Editing a minibinder against a Paracoccus BLUF domain-containing protein

The target is a BLUF domain-containing protein from Paracoccus.

Target sequence: MSHDLISVLYRSVAKLKEHTHAETELLLNARTKNQLLGITGFLHREEDLFFQVLEGPRETIDAVIERIALDTRHEKLEFLDRRSILTRAFEAWSMGYSNSGDGSLFDWSSQNGIPLNGRDHEGVLSFLQLRSMALNTGSSTAT

Starting binder sequence: NIIFTKEELERLQLLDLIYSIGKEMKEELGMGSLFVIDFLFTAEKLVYDDDFQKYSFEEQKEIIRKIAKEYIEKYKKQ

This is the structural model for those sequences.
């Protein structure tokens, strides 16, 4: 029996305002559904932009992505990357979450000279992995 | 921490009901992932529908259970 894992990265424009009950509810529901469906991933919000990566079985991810594309809580969805993977990069999270207050994607890109619109969007993936690792280890922000 | 209103808490409870049924569909009834995904997203979309908001909480739960039964019966007929 094949267990093909894939990773999908996409960007969208959030229609929910940051720090609202609606945003909290979206995150809670995503985490519960992802846990049920064997999906892992990470969501970063940069102002009104959502950057999201999802990992899981191919059939599951493809079906879920079709439904996410119709979700009215965001718009202008653009798929940035799709690849087969051997291991999960975001296994710690049913849905991890960060925003600009936790560390801005655009500032990080500028400070490190890493383009966000390069081929296959590796810069965005690298940032999400760094955010995931930082939140998972409980990094201090006192400095 | 955000303090949710009664209406928001009831919505979260409806979603918990949906996810509990989805778990039963997958784990106890062995329903295929596509059927389960279709149910989960269809029922969730309904929970946010304006016309659905006009039903009482008890009516909302019964509608969700009816939809779930329809999905299960549809699966059994294929």
């Amino acid at each position: 029996m094949s267990h093909d894992l894939i990773s999908v990265l996409y960007r969208s424009v959030a229609k929910l305002k940051e720090h609202t009950h609606a945003e909290t509810e979206l995150l809670l529901n995503a985490r519960t559904k992802n846990q049920l469906l064997g999906i892992t991933g990470f969501l970063h919000r940069e102002e009104d932009l959502f950057f999201q990566v999802l990992e899981g079985p191919r059939e599951t991810i493809d079906a879920v992505i079709e439904r996410i594309a119709l979700d009215t809580r965001h718009e202008k969805l653009e798929f940035l990357d799709r690849r087969s993977i051997l291991t999960r990069a975001f296994e710690a999270w049913s849905m991890g979450y960060s925003n600009s207050g936790d560390g801005s994607l655009f500032d990080w890109s500028s400070q490190n000279g890493i383009p966000l619109n390069g081929r296959d969007h590796e810069g965005v993936l690298s940032f999400l992995q760094l955010r995931s690792m930082a939140l998972n280890t409980g990094s201090s922000t006192a400095t | 921490n955000i303090i949710f209103t009664k209406e928001e808490l009831e919505r979260l409870q409806l979603l918990d009901l949906i996810y509990s049924i989805g778990k039963e569909m997958k784990e106890e009834l062995g329903m295929g992932s596509l059927f389960v995904i279709d149910f989960l997203f269809t029922a969730e979309k309904l929970v946010y529908d304006d016309d659905f908001q006009k039903y009482s909480f008890e009516e909302q739960k019964e509608i969700i259970r009816k939809i779930a039964k329809e999905y299960i019966e549809k699966y059994k007929k294929q």

All structures and binding outcomes here are predictions from a computer model, not measurements.

The first step is I37L, in the binder's second helix, where the isoleucine nestles among target L37, T60, A63 and V64. The edit ranks lower than the starting design, which remains the reference. Leucine reaches the same residues, so the contacts don't explain the drop. Possibly isoleucine, which branches closer to the backbone, fits this largely nonpolar patch better.

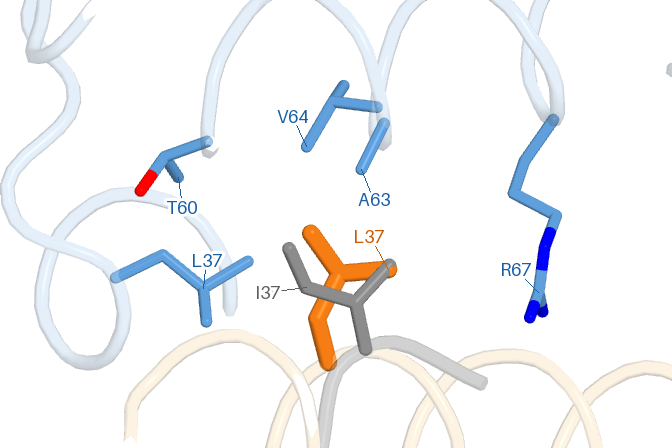
I37L beside target L37, T60, A63, V64 and R67, with the old side chain in gray, the new one in orange and target residues in blue. Dashes in these pictures mark polar contacts in a single prediction; a bond that most other predictions lack is treated as absent in the text.

Next is L40P/E44K, further along that helix. Binder L40 lies against target L36 and L37, while E44 forms salt bridges with target K33 and R73. By the model, this variant is far less likely to bind, and it is dropped. No reliable bound structure emerges. Proline tends to break helices, and lysine would face positive charges, so either edit could be responsible.

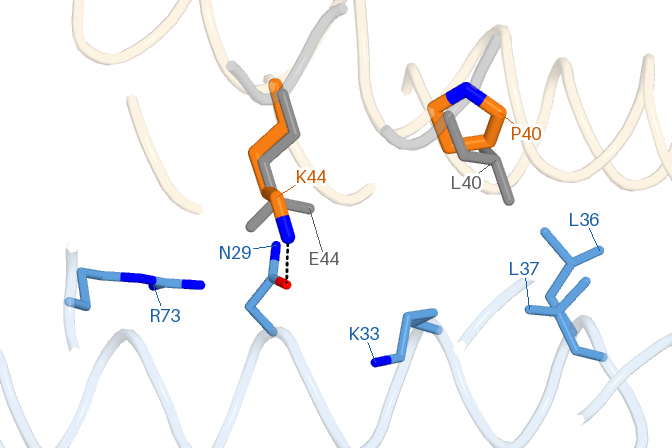
L40P/E44K with target N29, K33, L36, L37 and R73.

D38F replaces a second-helix aspartate that pairs with target R67. It underperforms in silico and is not kept. The phenylalanine does rest against R67, but that contact apparently fails to make up for the lost salt bridge.

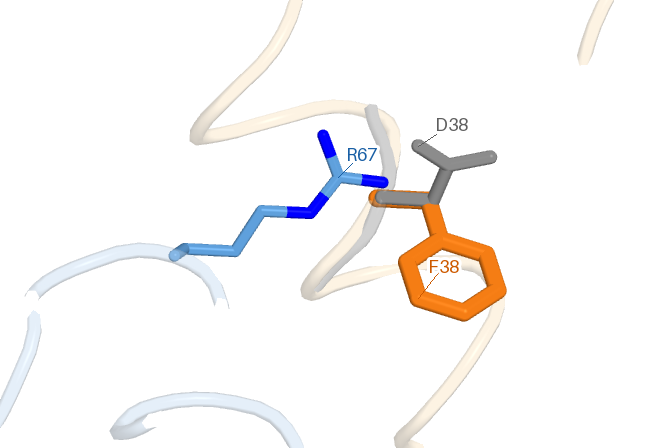
D38F with target R67.

I3G removes a side chain from the binder's N-terminal loop, where I3 hydrogen-bonds to target H21 through the backbone. This design ranks higher and becomes the reference. The glycine only grazes H21, so no new contact accounts for the gain. A more flexible loop may settle more comfortably, but that is a guess.

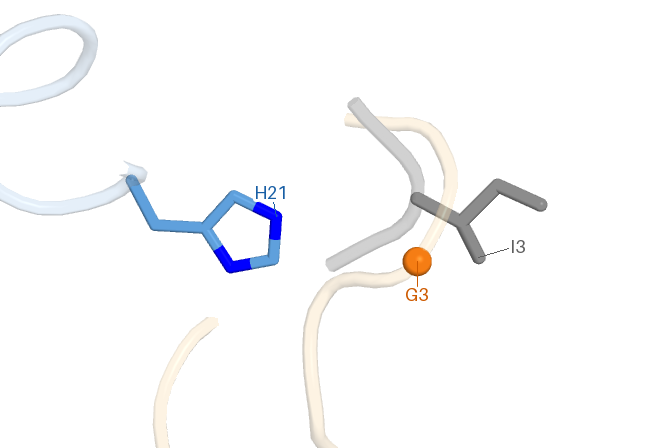
I3G with target H21.

L34V shortens a second-helix leucine that leans on target E59. The ranking is essentially unchanged, and the reference stays. Valine keeps the E59 contact, and binder T42 picks up a hydrogen bond to target R67. Leucine's extra reach seems to matter little here.

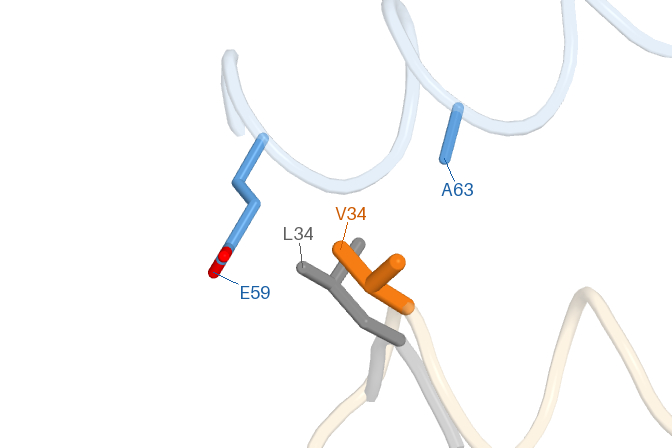
L34V with target E59 and A63.

Y19H/L40F edits both helices. Binder Y19, in the first, lies across target N29, T32 and K33, and L40 meets target L36 and L37. The pair ranks about level with the reference and is not adopted. The histidine hydrogen-bonds to N29 and still touches T32, but no longer K33. The phenylalanine adds K33 to the leucine's contacts, while binder F41 loses it and binder E44 sits near the like-charged target D71. Both edits may be tolerated, or their effects may cancel.

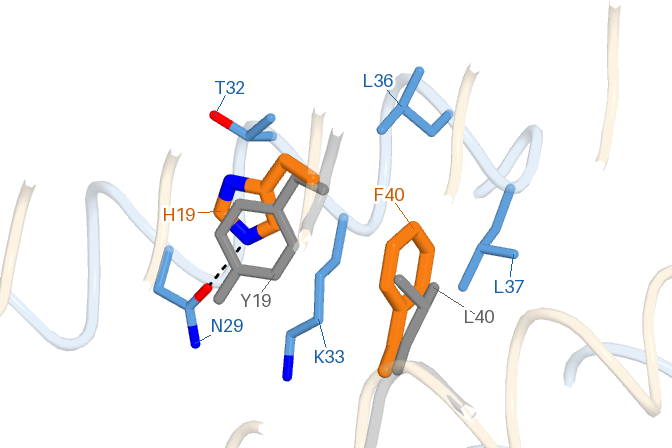
Y19H/L40F with target N29, T32, K33, L36 and L37.

G22V/L40N changes a first-helix glycine that just brushes target L36, along with the leucine against target L36 and L37. It ranks far worse and is discarded. The model cannot place this binder with confidence. Valine may crowd a tight spot, and asparagine puts a polar amide against leucines, but this step cannot separate the two.

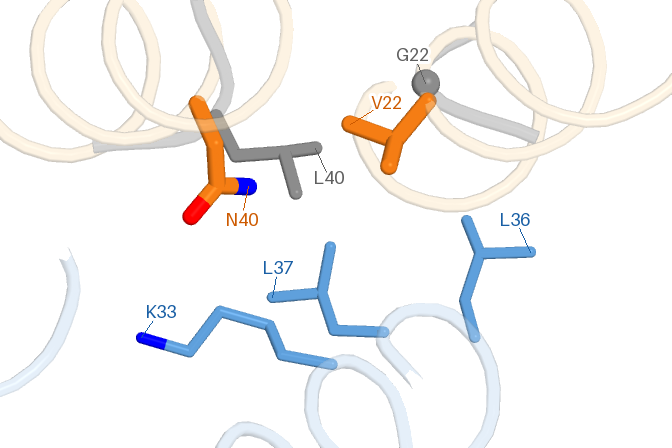
G22V/L40N with target K33, L36 and L37.

F4Y/F41L swaps two binder phenylalanines: F4, in the loop, touches target H21 and T24, and F41, in the second helix, touches target K33, V64 and R67. The result is a much lower ranking, so neither edit goes forward. The tyrosine keeps H21 but loses T24. The leucine keeps K33 and R67 but loses V64, as does binder I37. Poorer coverage of V64 is a plausible cause, though the loop has changed too.

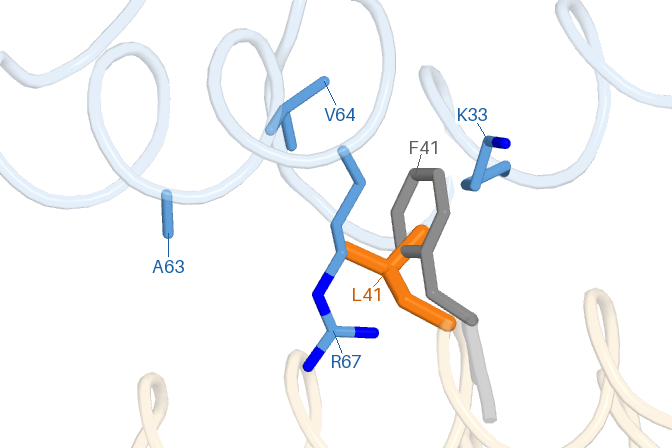
F41L with target K33, A63, V64 and R67.

F4H changes only the loop phenylalanine beside target H21 and T24. The model finds it less likely to bind, and it is set aside. Histidine scarcely reaches H21, binder E8 no longer rests against H21, and binder R11 and L15 stop pressing on target E25. New contacts from binder Y19 and E44 to target N29 apparently don't compensate. A larger, less polar ring may help seat this end of the first helix.

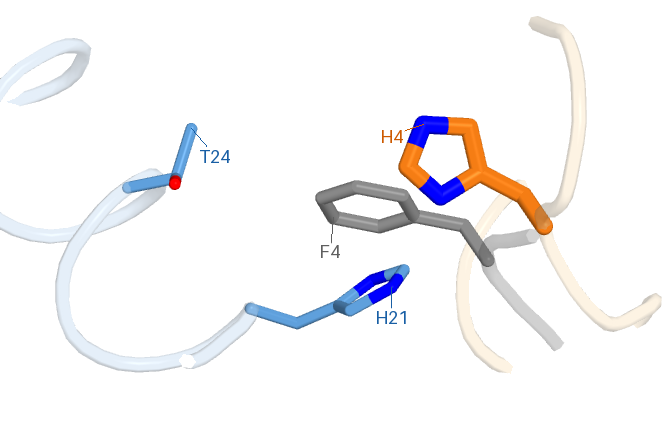
F4H with target H21 and T24.

I37P returns to the isoleucine among target L37, T60, A63 and V64. It underperforms badly in silico, leaving the reference in place. Of that patch, proline touches only L37, although binder T42 gains a hydrogen bond to target R67. Proline probably both underfills the site and strains the helix.

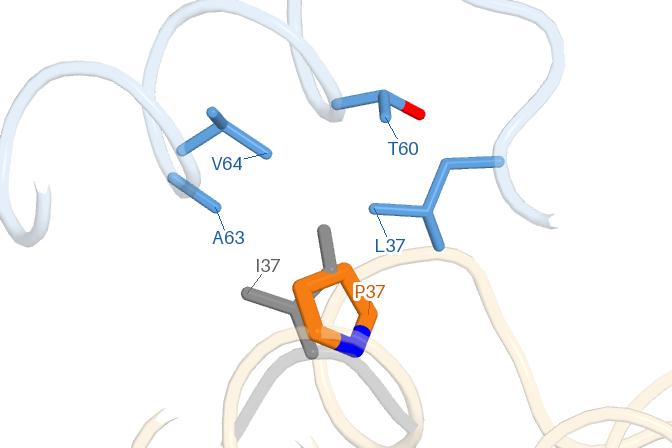
I37P with target L37, T60, A63 and V64.

Now F41L comes alone, replacing the ring that contacts target K33, V64 and R67. It ranks far lower and is rejected. Again both the new leucine and binder I37 lose target V64. This edit is therefore enough to produce a drop like that of F4Y/F41L, probably because leucine cannot fill the space the ring covers.

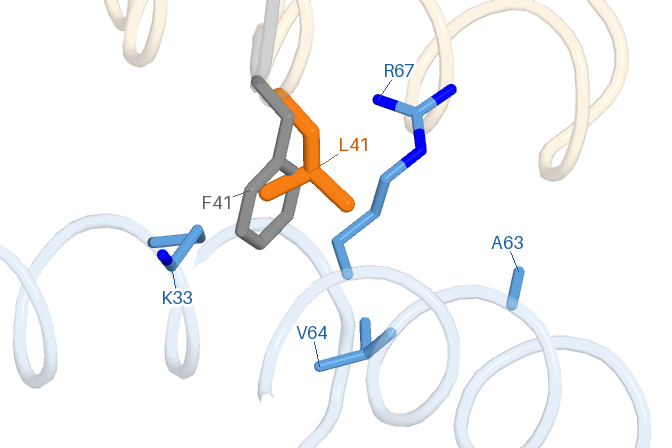
F41L with target K33, A63, V64 and R67.

L34R puts a positive charge in place of the leucine beside target E59. The predicted chance of binding hardly moves, so L34 stays. Arginine touches target A63 and forms a salt bridge with target E66, while binder Y19 and T42 gain hydrogen bonds to target N29 and R67. However, binder R11, L15 and Y48 no longer lie snugly against target E25, and binder E8 comes near its like charge. These changes may offset each other, or, as valine also suggests, the position may simply be permissive.

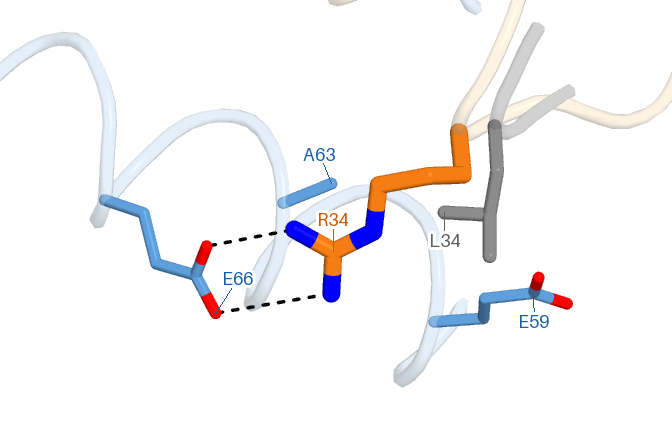
L34R with target E59, A63 and E66.

Y19L/S33V replaces the tyrosine over target N29, T32 and K33, and a serine in the binder's second helix that lightly touches target E59 and T60. The pair outperforms the reference in silico and takes its place, carrying I3G along. The leucine keeps T32 and K33 but gives up N29. The valine makes only faint contact with target L37, E59 and T60, and binder E44 ends up near target D71. Leucine may suit the nonpolar parts of threonine and lysine, and valine may suit the edge of the L37 patch, but neither edit can be credited alone.

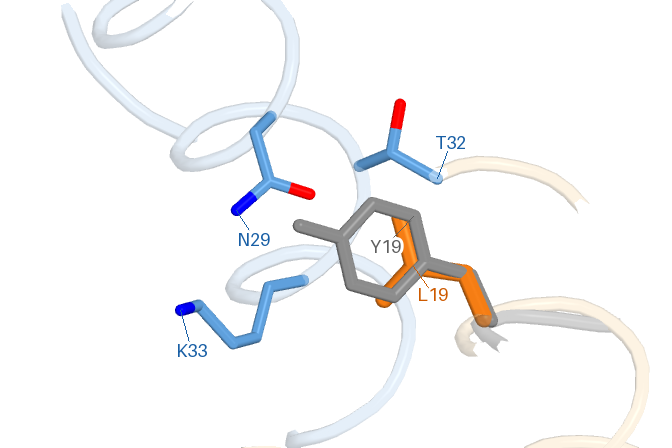
Y19L with target N29, T32 and K33.

E8K/D38N alters two binder acids: E8, in the first helix, touches and hydrogen-bonds to target H21, and D38 pairs with target R67. This variant is much less likely to bind, by the model, and is dropped. Lysine touches H21 without the hydrogen bond, and asparagine trades the salt bridge for a backbone hydrogen bond. Binder F4, L15 and L40 also lose target T24, N29 and L36, respectively. The missing salt bridge echoes D38F, though E8K could contribute as well.

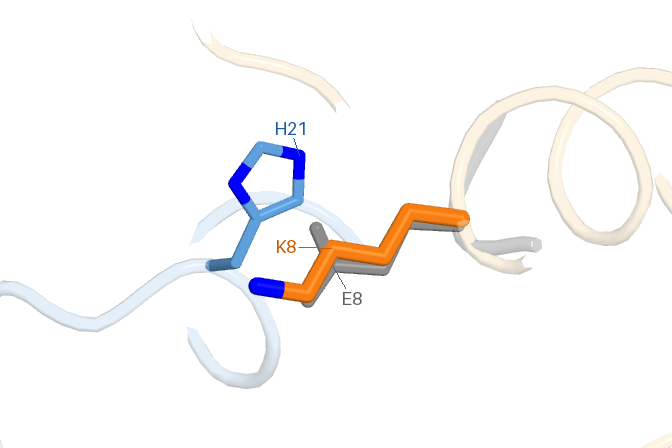
E8K with target H21.

In N1V/L15Y, the binder's first residue has no consistent target contact, while L15, in the first helix, sits against target E25 and N29. The design ranks far worse and is not retained. Valine likewise finds no steady partner. Tyrosine keeps only N29, binder R11 and Y48 lose their close fit to E25, and binder E8 moves near that acid. The bulky ring is the likelier culprit, although it is not tested alone.

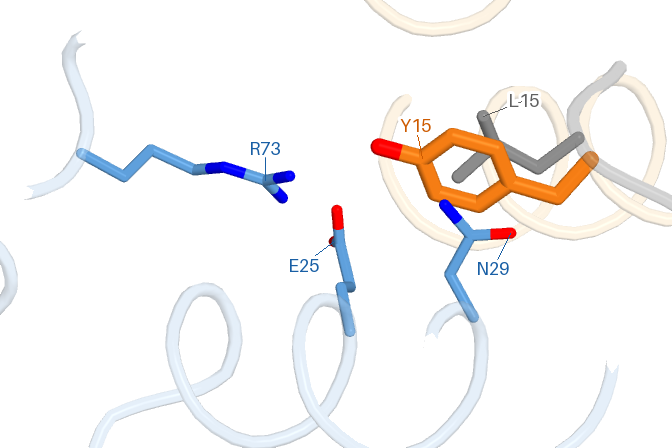
L15Y with target E25, N29 and R73.

G22W puts the largest side chain where glycine just skims target L36. Its ranking falls sharply, and the glycine stays. The tryptophan and binder L19 both now contact L36, but binder L40 loses it. The ring seems to displace existing packing, so an added contact need not mean a better fit.

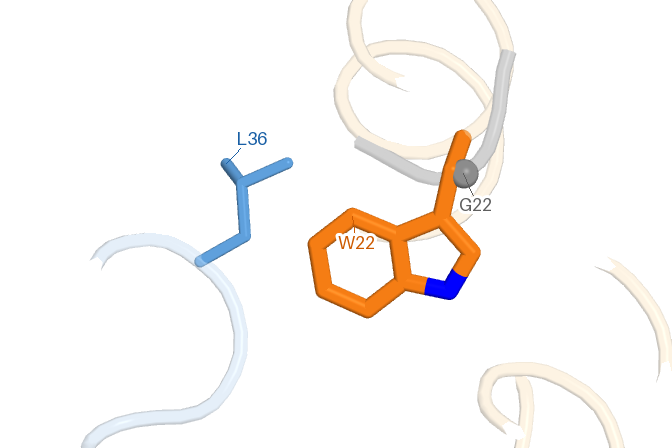
G22W with target L36.

I37Y/F41L changes the isoleucine on target L37, T60, A63 and V64, plus the phenylalanine on target K33, V64 and R67. In silico it underperforms by a wide margin and is discarded. Tyrosine touches L37, V64 and R67 but misses T60 and A63, and leucine retains only R67. Binder F4, L15 and L40 lose contacts too. A ring at 37 evidently doesn't rescue F41L, and its own effect remains unknown.

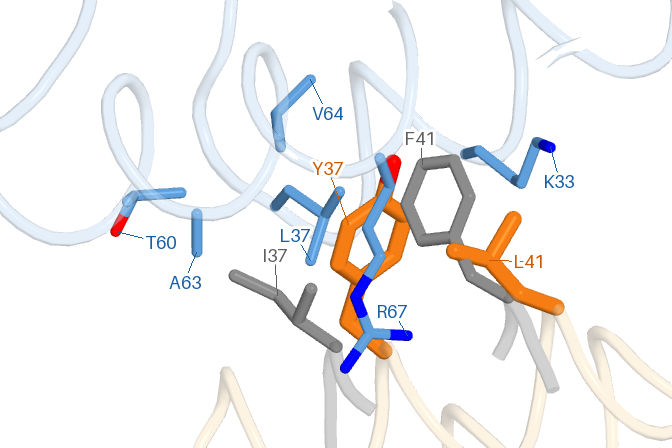
I37Y/F41L with target K33, L37, T60, A63, V64 and R67.

G22Y/E44D replaces the glycine near target L36 and shortens a glutamate that hydrogen-bonds to target N29, pairs with target K33 and R73, and lies near target D71. It ranks much lower, so the reference holds. Tyrosine contacts target L36 and L37 and hydrogen-bonds to the L36 backbone, but binder L40 loses both leucines and binder L19 loses K33. Aspartate keeps N29 and K33 but falls short of R73. Crowding, as suspected for G22W, and the lost salt bridge could both matter.

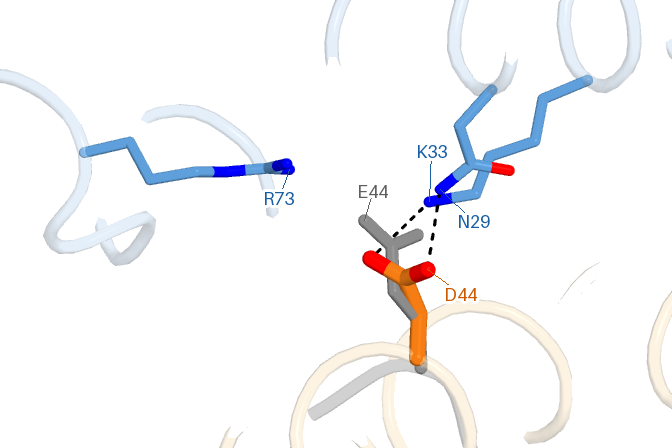
E44D with target N29, K33 and R73.

F4Y, on its own, adds a hydroxyl to the loop ring that touches target H21 and T24. It ranks about the same and is not carried forward. Tyrosine keeps H21 but not T24. Binder K26 gains contact with target L36 and binder Y48 a hydrogen bond to target R73, while binder L15 and L40 lose target N29 and L36. Unlike histidine, this ring seems an adequate substitute, which fits F41L driving the drop in F4Y/F41L.

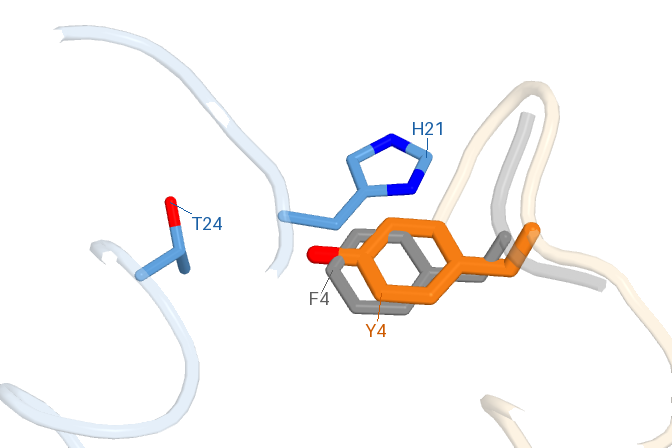
F4Y with target H21 and T24.

The best design overall is I3G/Y19L/S33V. It ranks far higher than the start, and its interface is predicted with confidence.

Final binder sequence: NIGFTKEELERLQLLDLILSIGKEMKEELGMGVLFVIDFLFTAEKLVYDDDFQKYSFEEQKEIIRKIAKEYIEKYKKQ

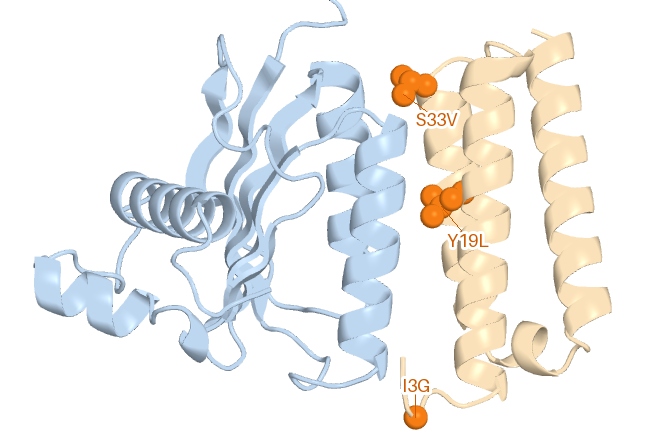
The final complex, with the target in pale blue, the binder in pale orange and side chains that differ from the start as orange spheres.

For this target, the predictions favor a closely fitted nonpolar center on the binder's second helix: isoleucine at 37 against target L37, T60, A63 and V64, phenylalanine at 41 over target K33, V64 and R67, and a hydrophobic residue at 40 beside target L36 and L37. They favor acids alongside it, with binder D38 pairing with target R67 and binder E44 reaching target K33 and R73, although E44 is only ever changed together with another residue.

Toward the binder's N-terminus, the model prefers glycine at 3, and phenylalanine or tyrosine at 4 beside target H21. The best design also keeps binder E8 at H21, and binder R11, L12, L15 and Y48 around target E25. Leucine at binder position 19 and valine at 33 are favored as a pair, while position 34 accepts leucine, valine or arginine.

The predictions argue against proline in the second helix, bulk at 22, leucine at 37 or 41, histidine at 4 and loss of the charge at 38. With less certainty, they also disfavor a large ring at 15, a polar residue at 40 and lysine at 8 or 44.